Scientist: A loop phenylalanine sits amid a hydrophobic patch on our target, a NusG-like N-terminal domain-containing protein from Deferribacter.

The target sequence is MQKRWRCIYCKPKSAKIAKFHLERAGYEVFHPLFKEKKRVAGKLNEVTSELFPNYLFVRFELEDYRLVKYTRGVSKVIMGENGEPAEVPEEIILSIKNQMKDGFVVLEKSFEKGEKVYITDGPFKGFEAIFLEEIKPKDRVLILLKTISGELKVEIDESYLQAKK

The starting nanobody is QVQLVESGGGLVQAGGSLRLSCAASGFTLSNAIVWWYRQAPGKEREWVAAINVGRGITWYADSVKGRFTISRDNAKNTVYLQMNSLKPEDTAVYYCNVFQLSPGFYLLNYWGQGTQVTVSA

In silico complex, binder last:
């Protein structure tokens, strides 16, 4: 049987452990990570986040199912509709890998209308707001800033925003 | 009953714009990546844009970066591809693909039927 990309779900906080043991066993493992800013203990920090929390992609032959399943840190092998370990098309894996720089997926943030955002820079730094829409042409966005005196529509640089929650 | 339906394709002059839609029915988009792919006659299928629906994070192929924008509307269970500054080399059948990790620990991998985009010189 040919090796195929498949997916596993890891035990809590065990993705690095599972990746380590799977790679030592000779399996090719892909753990897509990206950098983002999150508020931690009141401070805005750059953190490493998983594109798919607690999932790893692992390339293995179907016959190795039990070996992969019982590797330390692995909780489950993700199943397809046919009751066998699901296959992940290689082109999906490659498309994510092609967006990587220095070991991290490079992502452009997309906000949804009505989404709560946090202002990380500029004269409104520290305020919460609601994303309204993108404004062309300069990567500007319109947000709704709620104040004690009412609601204020503000145009701001998209790079000053971070999703809240 | 599970369906992905692309729409919004057509004929447009170079420099013009089109907005493609990928509407999902029979399931709710959640912990998923939605991809837009395209395939020109005689060429291999290539991806052009992607969105992680749950996180709202997007990425693009170099050939379309700055011209195409992928977005979502969760209320309509739909993903869009806004294509601006179109060039004749953008002519292709455009497909959406949903790659979703379901709550039951199953992988869903669905393709739409495609919509034709033709860009005239």
């Amino acid at each position: 049987m040919q090796k195929r990309w498949r997916c596993i779900y890891c035990k809590p906080k065990s993705a690095k452990i599972a990746k380590f043991h799977l790679e030592r066993a000779g399996y090719e493992v892909f753990h897509p990570l990206f950098k983002e800013k999150k508020r931690v203990a009141g401070k805005l920090n750059e953190v490493t986040s998983e594109l798919f929390p607690n999932y790893l992609f692992v390339r293995f032959e179907l016959e190795d199912y039990r070996l992969v399943k019982y590797t330390r840190g692995v909780s489950k092998v993700i199943m397809g509709e046919n009751g066998e370990p699901a296959e992940v098309p290689e082109e999906i894996i490659l498309s994510i890998k092609n967006q990587m720089k220095d070991g991290f997926v490079v992502l452009e943030k997309s906000f949804e209308k009505g989404e709560k955002v946090y202002i990380t820079d500029g004269p409104f730094k520290g305020f919460e707001a609601i994303f309204l829409e993108e404004i062309k042409p300069k990567d500007r966005v319109l947000i709704l800033l709620k104040t004690i005196s009412g609601e204020l529509k503000v145009e701001i640089d998209e790079s000053y925003l971070q999703a809240k929650k | 009953q599970v369906q992905l339906v692309e729409s919004g394709g057509g004929l447009v002059q170079a420099g013009g714009s089109l907005r493609l839609s990928c509407a999902a029915s029979g399931f709710t988009l959640s912990n998923a990546i939605v991809w837009w792919y395209r395939q020109a006659p005689g060429k291999e299928r290539e991806w052009v844009a992607a969105i992680n629906v749950g996180r709202g994070i997007t990425w693009y192929a170099d050939s379309v970066k700055g011209r195409f924008t992928i977005s979502r509307d969760n209320a309509k269970n739909t993903v869009y591809l806004q294509m601006n500054s179109l060039k004749p080399e953008d002519t292709a059948v455009y497909y959406c693909n949903v790659f979703q990790l379901s709550p039951g620990f199953y992988l869903l991998n669905y393709w739409g039927q495609g919509t034709q985009v033709t860009v005239s010189a």

How do they meet?

Colleague: Every structure and outcome here is computed, with none measured. Numbering is sequential along each chain, not by an antibody scheme. That phenylalanine is the target's F52, touched by the binder's I33 in CDR1 and F99 and L101 in CDR3. The binder's W35 lies against the helix bearing I92 and S95, while CDR2 reaches the target's L107 and E108. Each round changes the template, our best design so far.

Scientist: Would you expect R55K/T58L, in CDR2, to loosen the binder's hold?

Colleague: No, the predicted hold is about the same, so the template stays. R55 touched the target's F34 and hydrogen-bonded to the E50 backbone, whereas lysine just sits near the like-charged K38. L58 keeps the main-chain bond to the target's E108 but drops threonine's additional one. A new contact from the binder's W59 to the target's L51 may compensate.

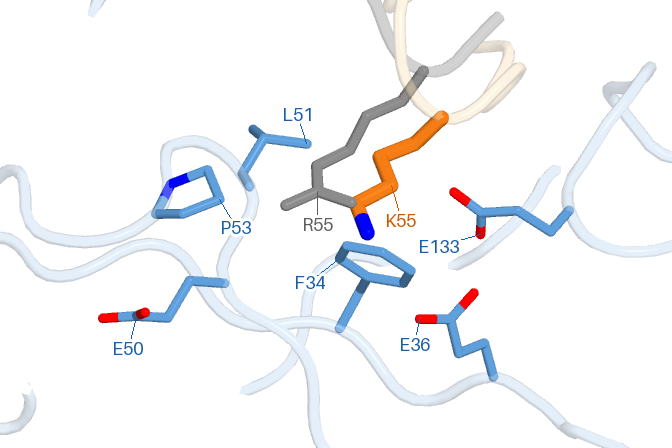
R55K near the target's F34, E36 and E50, with the old side chain gray, the new one orange and target residues blue. The close-ups each come from a single predicted structure, whose polar contacts are dashed; the text counts only contacts that most of the models share.

Scientist: If we make T58H/N109I, do we lose affinity?

Colleague: No, we gain predicted affinity, and this becomes the template. H58 keeps the main-chain bond and rests against the target's E108 and S110. In CDR3, I109 extends asparagine's contact with the target's P89 to I92, a plausible fit for a hydrophobic side chain. The binder's Y37 also bonds to S95, and R55 trades F34 for a salt bridge with E36. Neither change can be credited alone.

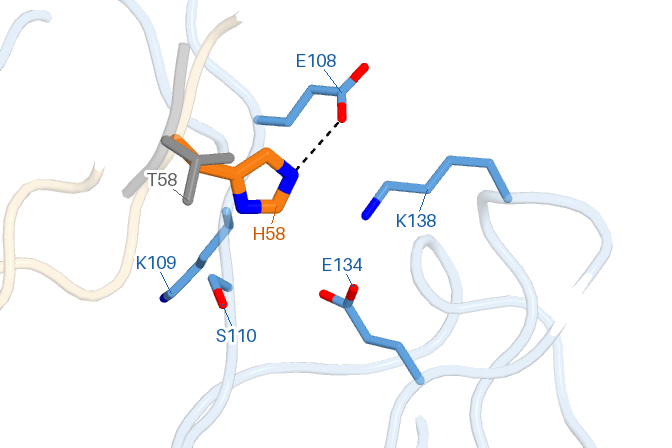
T58H beside the target's E108, K109 and S110.

Scientist: Does H58T/L101I weaken or strengthen binding?

Colleague: It weakens predicted binding. T58 still bonds to the target's E108 backbone but lacks histidine's packing. L101 lay against the target's F52 and Y55, and isoleucine reaches only Y55. Branching nearer the backbone may fit this aromatic patch less well.

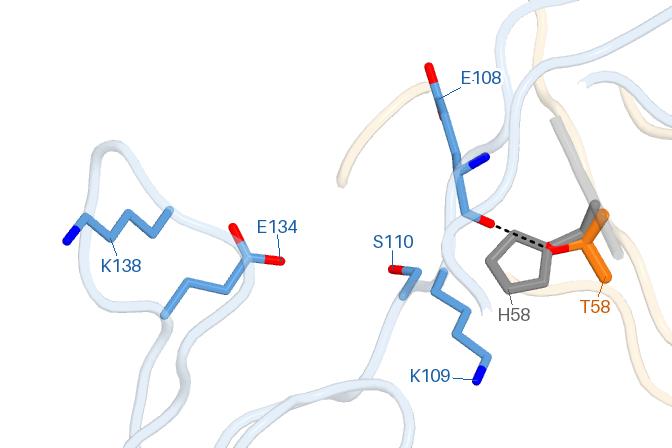
H58T with the target's E108 and S110.

Scientist: Would you expect F99L/Y106V, in CDR3, to loosen the hold?

Colleague: Yes, the modelled hold loosens. F99 spanned the target's F52, F57, V88 and I92, but leucine retains only V88. V106 keeps the target's G80 and loses M79. Both smaller side chains seem to leave hydrophobic surface uncovered.

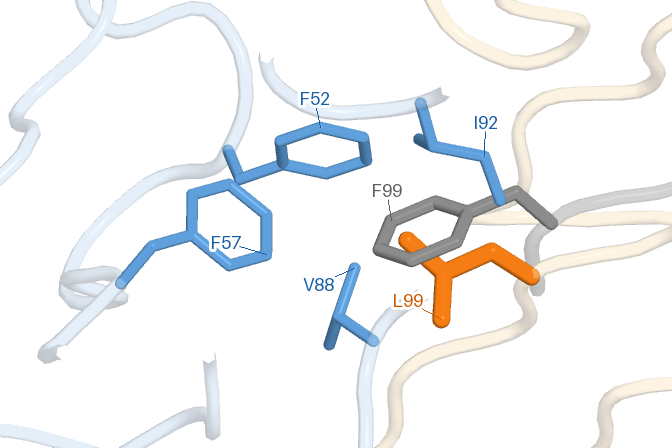
F99L among the target's F52, F57, V88 and I92.

Scientist: Do we lose affinity with N31Q/G56E?

Colleague: Yes, predicted affinity falls. In CDR1, N31 grazed the target's F52 and Y55, and glutamine grazes only Y55. In CDR2, G56 brushed the target's S110, while glutamate brushes Q162. Such faint contacts explain little, though the loop may need glycine's flexibility.

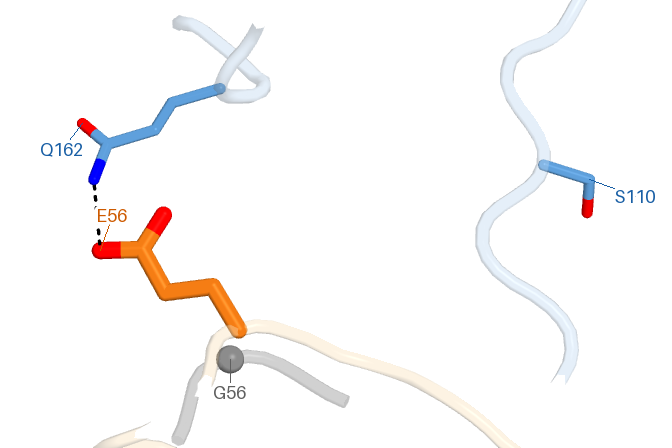
G56E near the target's S110 and Q162.

Scientist: Does I51P/V53Y, in CDR2, weaken or strengthen binding?

Colleague: It weakens it, in the prediction. Neither position touches the target consistently, before or after. Yet the binder's N52, between them, loses its bond to the target's L51 backbone, and W59 leaves Q99. Proline's rigidity or tyrosine's bulk may distort the loop.

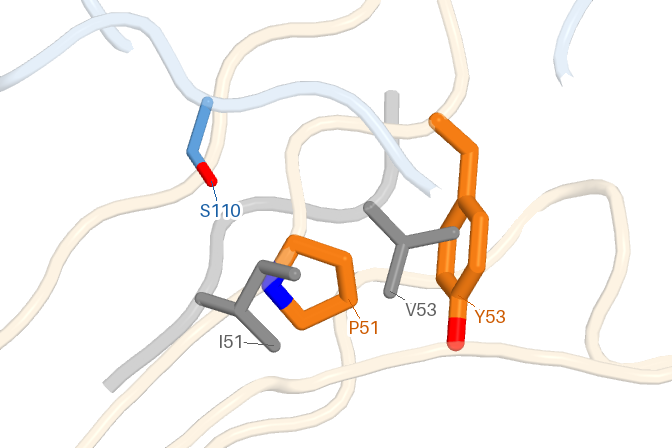
I51P and V53Y, with the target's S110.

Scientist: Would you expect H58D/W59S to loosen the hold?

Colleague: Yes, the predicted hold loosens greatly, and the binder has no reliable placement. W59 lay against the target's Q99 and L107, a surface serine is probably too small to cover. Aspartate would also put a negative charge beside the target's E108, where histidine rested.

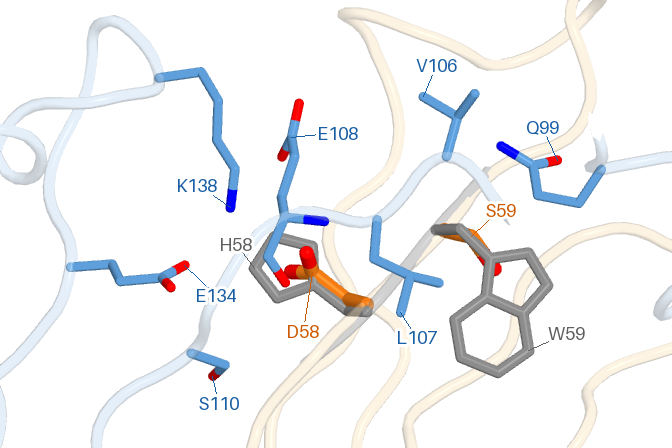
H58D and W59S laid onto the earlier pose, near the target's Q99, L107 and E108.

Scientist: If we make I51G/L107F, do we lose affinity?

Colleague: Yes, predicted affinity drops steeply, and the binding position becomes uncertain. The binder's L107, in CDR3, made a main-chain bond to the target's M79 and nestled against A86 and V88, where phenylalanine may be too bulky. I51 had no lasting target contact, but glycine could remove support for CDR2.

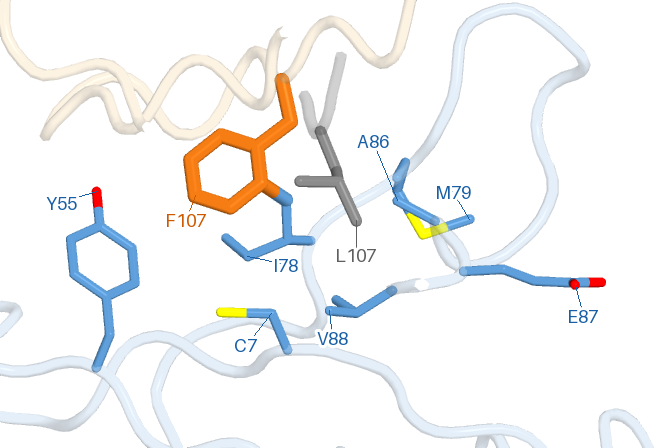
The binder's L107F near the target's M79, A86 and V88.

Scientist: Does V53L/Y110N weaken or strengthen binding?

Colleague: It greatly weakens modelled binding. Position 53 stays clear of the target, and N110 gives up only tyrosine's light touch on the target's E81. Elsewhere, the binder's W35 and Y37 lose S95, and H58 loses its main-chain bond to E108. The changed residues' own contacts don't explain so large a fall.

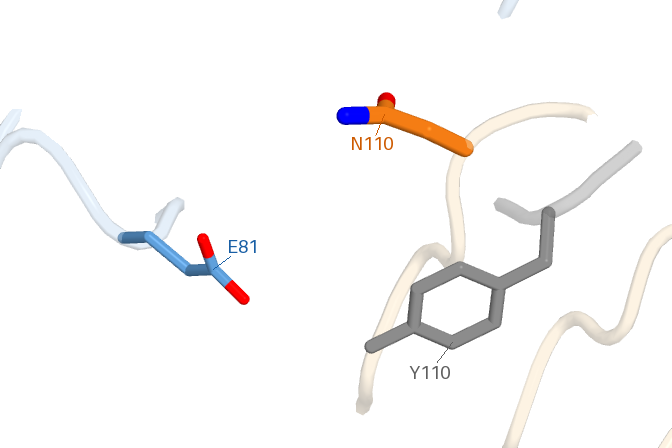
Y110N beside the target's E81.

Scientist: Would you expect Y106I/I109T to loosen the hold?

Colleague: Yes, it is predicted to loosen. I106 keeps the target's G80 but exchanges M79 for E81. T109 loses isoleucine's contacts with the target's P89 and I92, suggesting that a small polar side chain serves that nonpolar spot poorly.

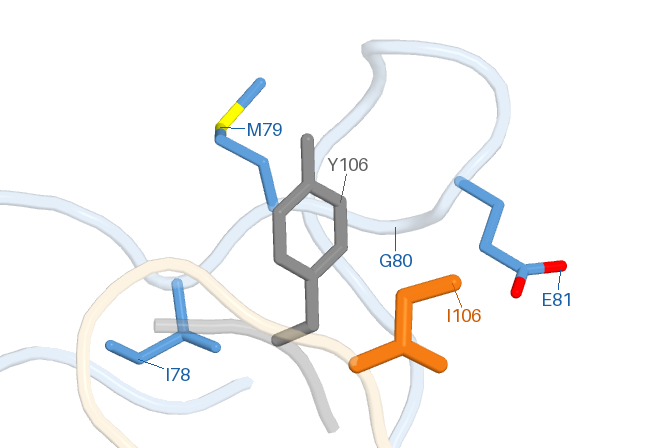
Y106I along the target's M79, G80 and E81.

Scientist: Do we lose affinity with R55H/F99R?

Colleague: Yes, a great deal of predicted affinity, and no dependable pose emerges. Histidine is unlikely to sustain R55's salt bridge with the target's E36. Arginine would bring charge into the hydrophobic pocket that F99 filled, which is probably costly.

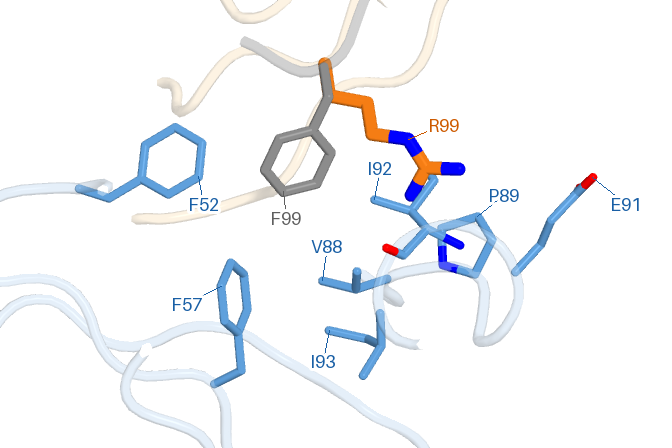
F99R laid onto the earlier pose, among the target's F52, F57, V88 and I92.

Scientist: Does F99L/Y106N weaken or strengthen binding?

Colleague: Predicted binding is much weaker. This time L99 touches the target's F52 and I92 but misses F57 and V88. N106 leaves M79 and G80 and only skims I78, while the binder's F105 and H58 lose main-chain bonds to M79 and E108. The same leucine fared less badly with V106, so asparagine seems the poorer fit here.

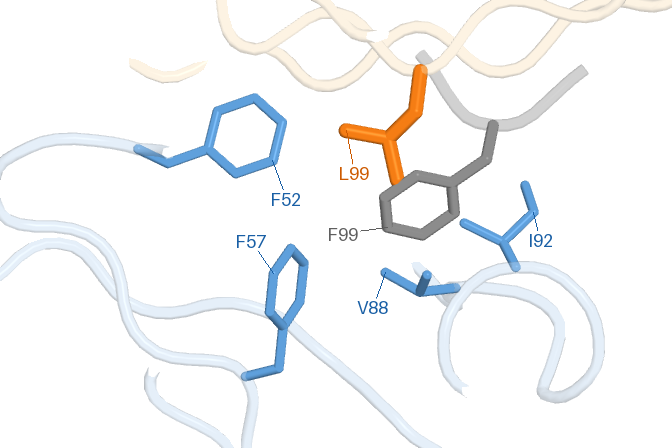
F99L with the target's F52, F57, V88 and I92.

Scientist: Would you expect N97Y/L107P, in CDR3, to loosen the hold?

Colleague: No, the predicted hold tightens, making this the template. N97 scarcely reached the target's I92, whereas tyrosine lies against it and hydrogen-bonds to E91, suiting a helix face that is both oily and charged. Proline, lacking an amide hydrogen, loses the main-chain bond to M79, and touches I78 and A86 instead of A86 and V88. The pose also shifts, with the binder's N31 gaining F52 and Y37 leaving E91 and S95, so credit is hard to divide.

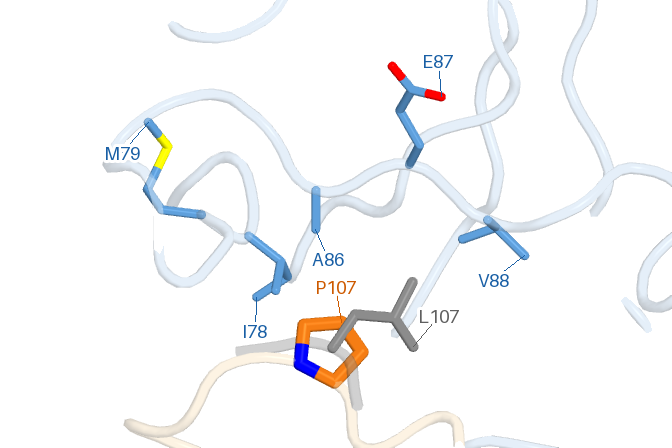
The binder's L107P near the target's I78, M79 and A86.

Scientist: If we make F99N/S102G, do we lose affinity?

Colleague: Yes, predicted affinity falls sharply, with no trustworthy pose. Asparagine is small and polar for the pocket where F99 met the target's F52, F57, V88 and I92. S102 only brushed the target's Y55, though glycine might make CDR3 floppier.

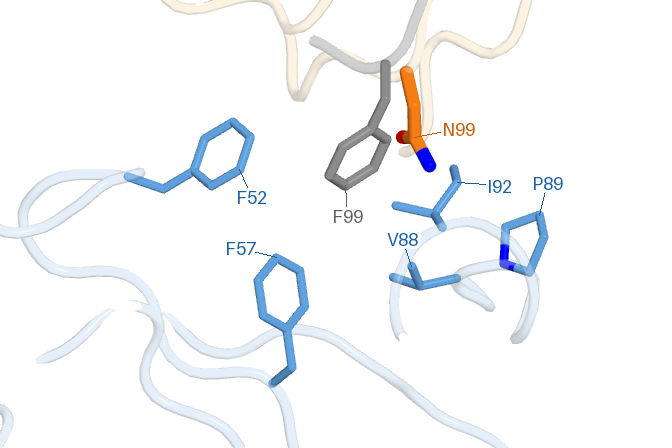
F99N laid onto the earlier pose, near the target's F52, F57 and I92.

Scientist: Does H58T/P107L weaken or strengthen binding?

Colleague: It strengthens predicted binding and becomes the template. T58 gives up histidine's bond to the target's S110 and only grazes E108. Leucine touches I78 and A86 as proline did, but the binder's F105 now settles against Y9, K76 and I78, perhaps because the loop is freer. That may outweigh Y106 losing G80 and E81, and the binder's R72 losing its salt bridge to D139. H58T also appeared in the weaker design with L101I, so its effect depends on context or was masked by its partner.

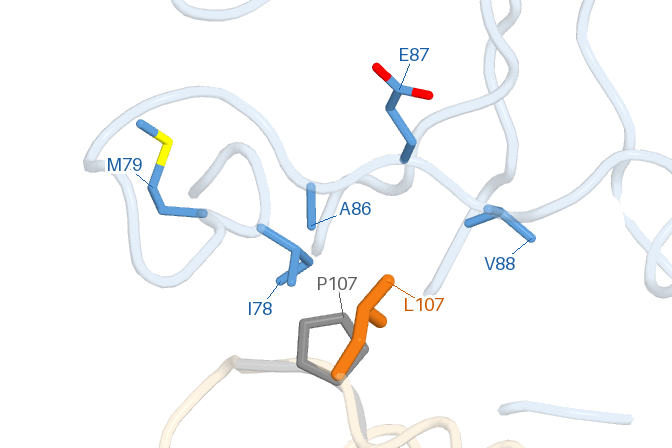
P107L beside the target's I78 and A86.

Scientist: Which design is best overall?

Colleague: That last one, with far better predicted binding than the start and a confidently modelled interface. Positions 58 and 107 have reverted, leaving only N97Y/N109I, and both new side chains touch the target's I92.

Its sequence is QVQLVESGGGLVQAGGSLRLSCAASGFTLSNAIVWWYRQAPGKEREWVAAINVGRGITWYADSVKGRFTISRDNAKNTVYLQMNSLKPEDTAVYYCYVFQLSPGFYLLIYWGQGTQVTVSA

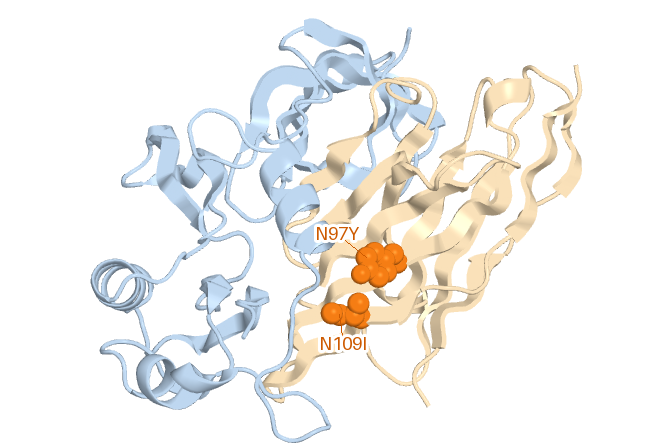
The final complex, target pale blue and binder pale orange, with the side chains that differ from the start as orange spheres.

Scientist: So what does this target want from a binder?

Colleague: The predictions favor broad hydrophobic coverage with polar bonds around it. They keep phenylalanine at binder position 99, in the target's F52, F57, V88 and I92 pocket, with L101 beside F52 and Y55. Along the target's helix, they favor tyrosine at 97 to reach E91 and I92, and a hydrophobic residue at 109 for P89 and I92, alongside W35. The binder's F105 and L107 cover the region around I78, and its W59 covers L51 and Q99. Position 58 is more forgiving.

Since changes came in pairs, the warnings are inferences. The predictions disfavor smaller, polar or charged residues at 99, smaller ones at 59 or 106, and an aromatic ring at 107. They also discourage disturbing the binder's I51, V53 and G56, which may shape CDR2 while hardly touching the target.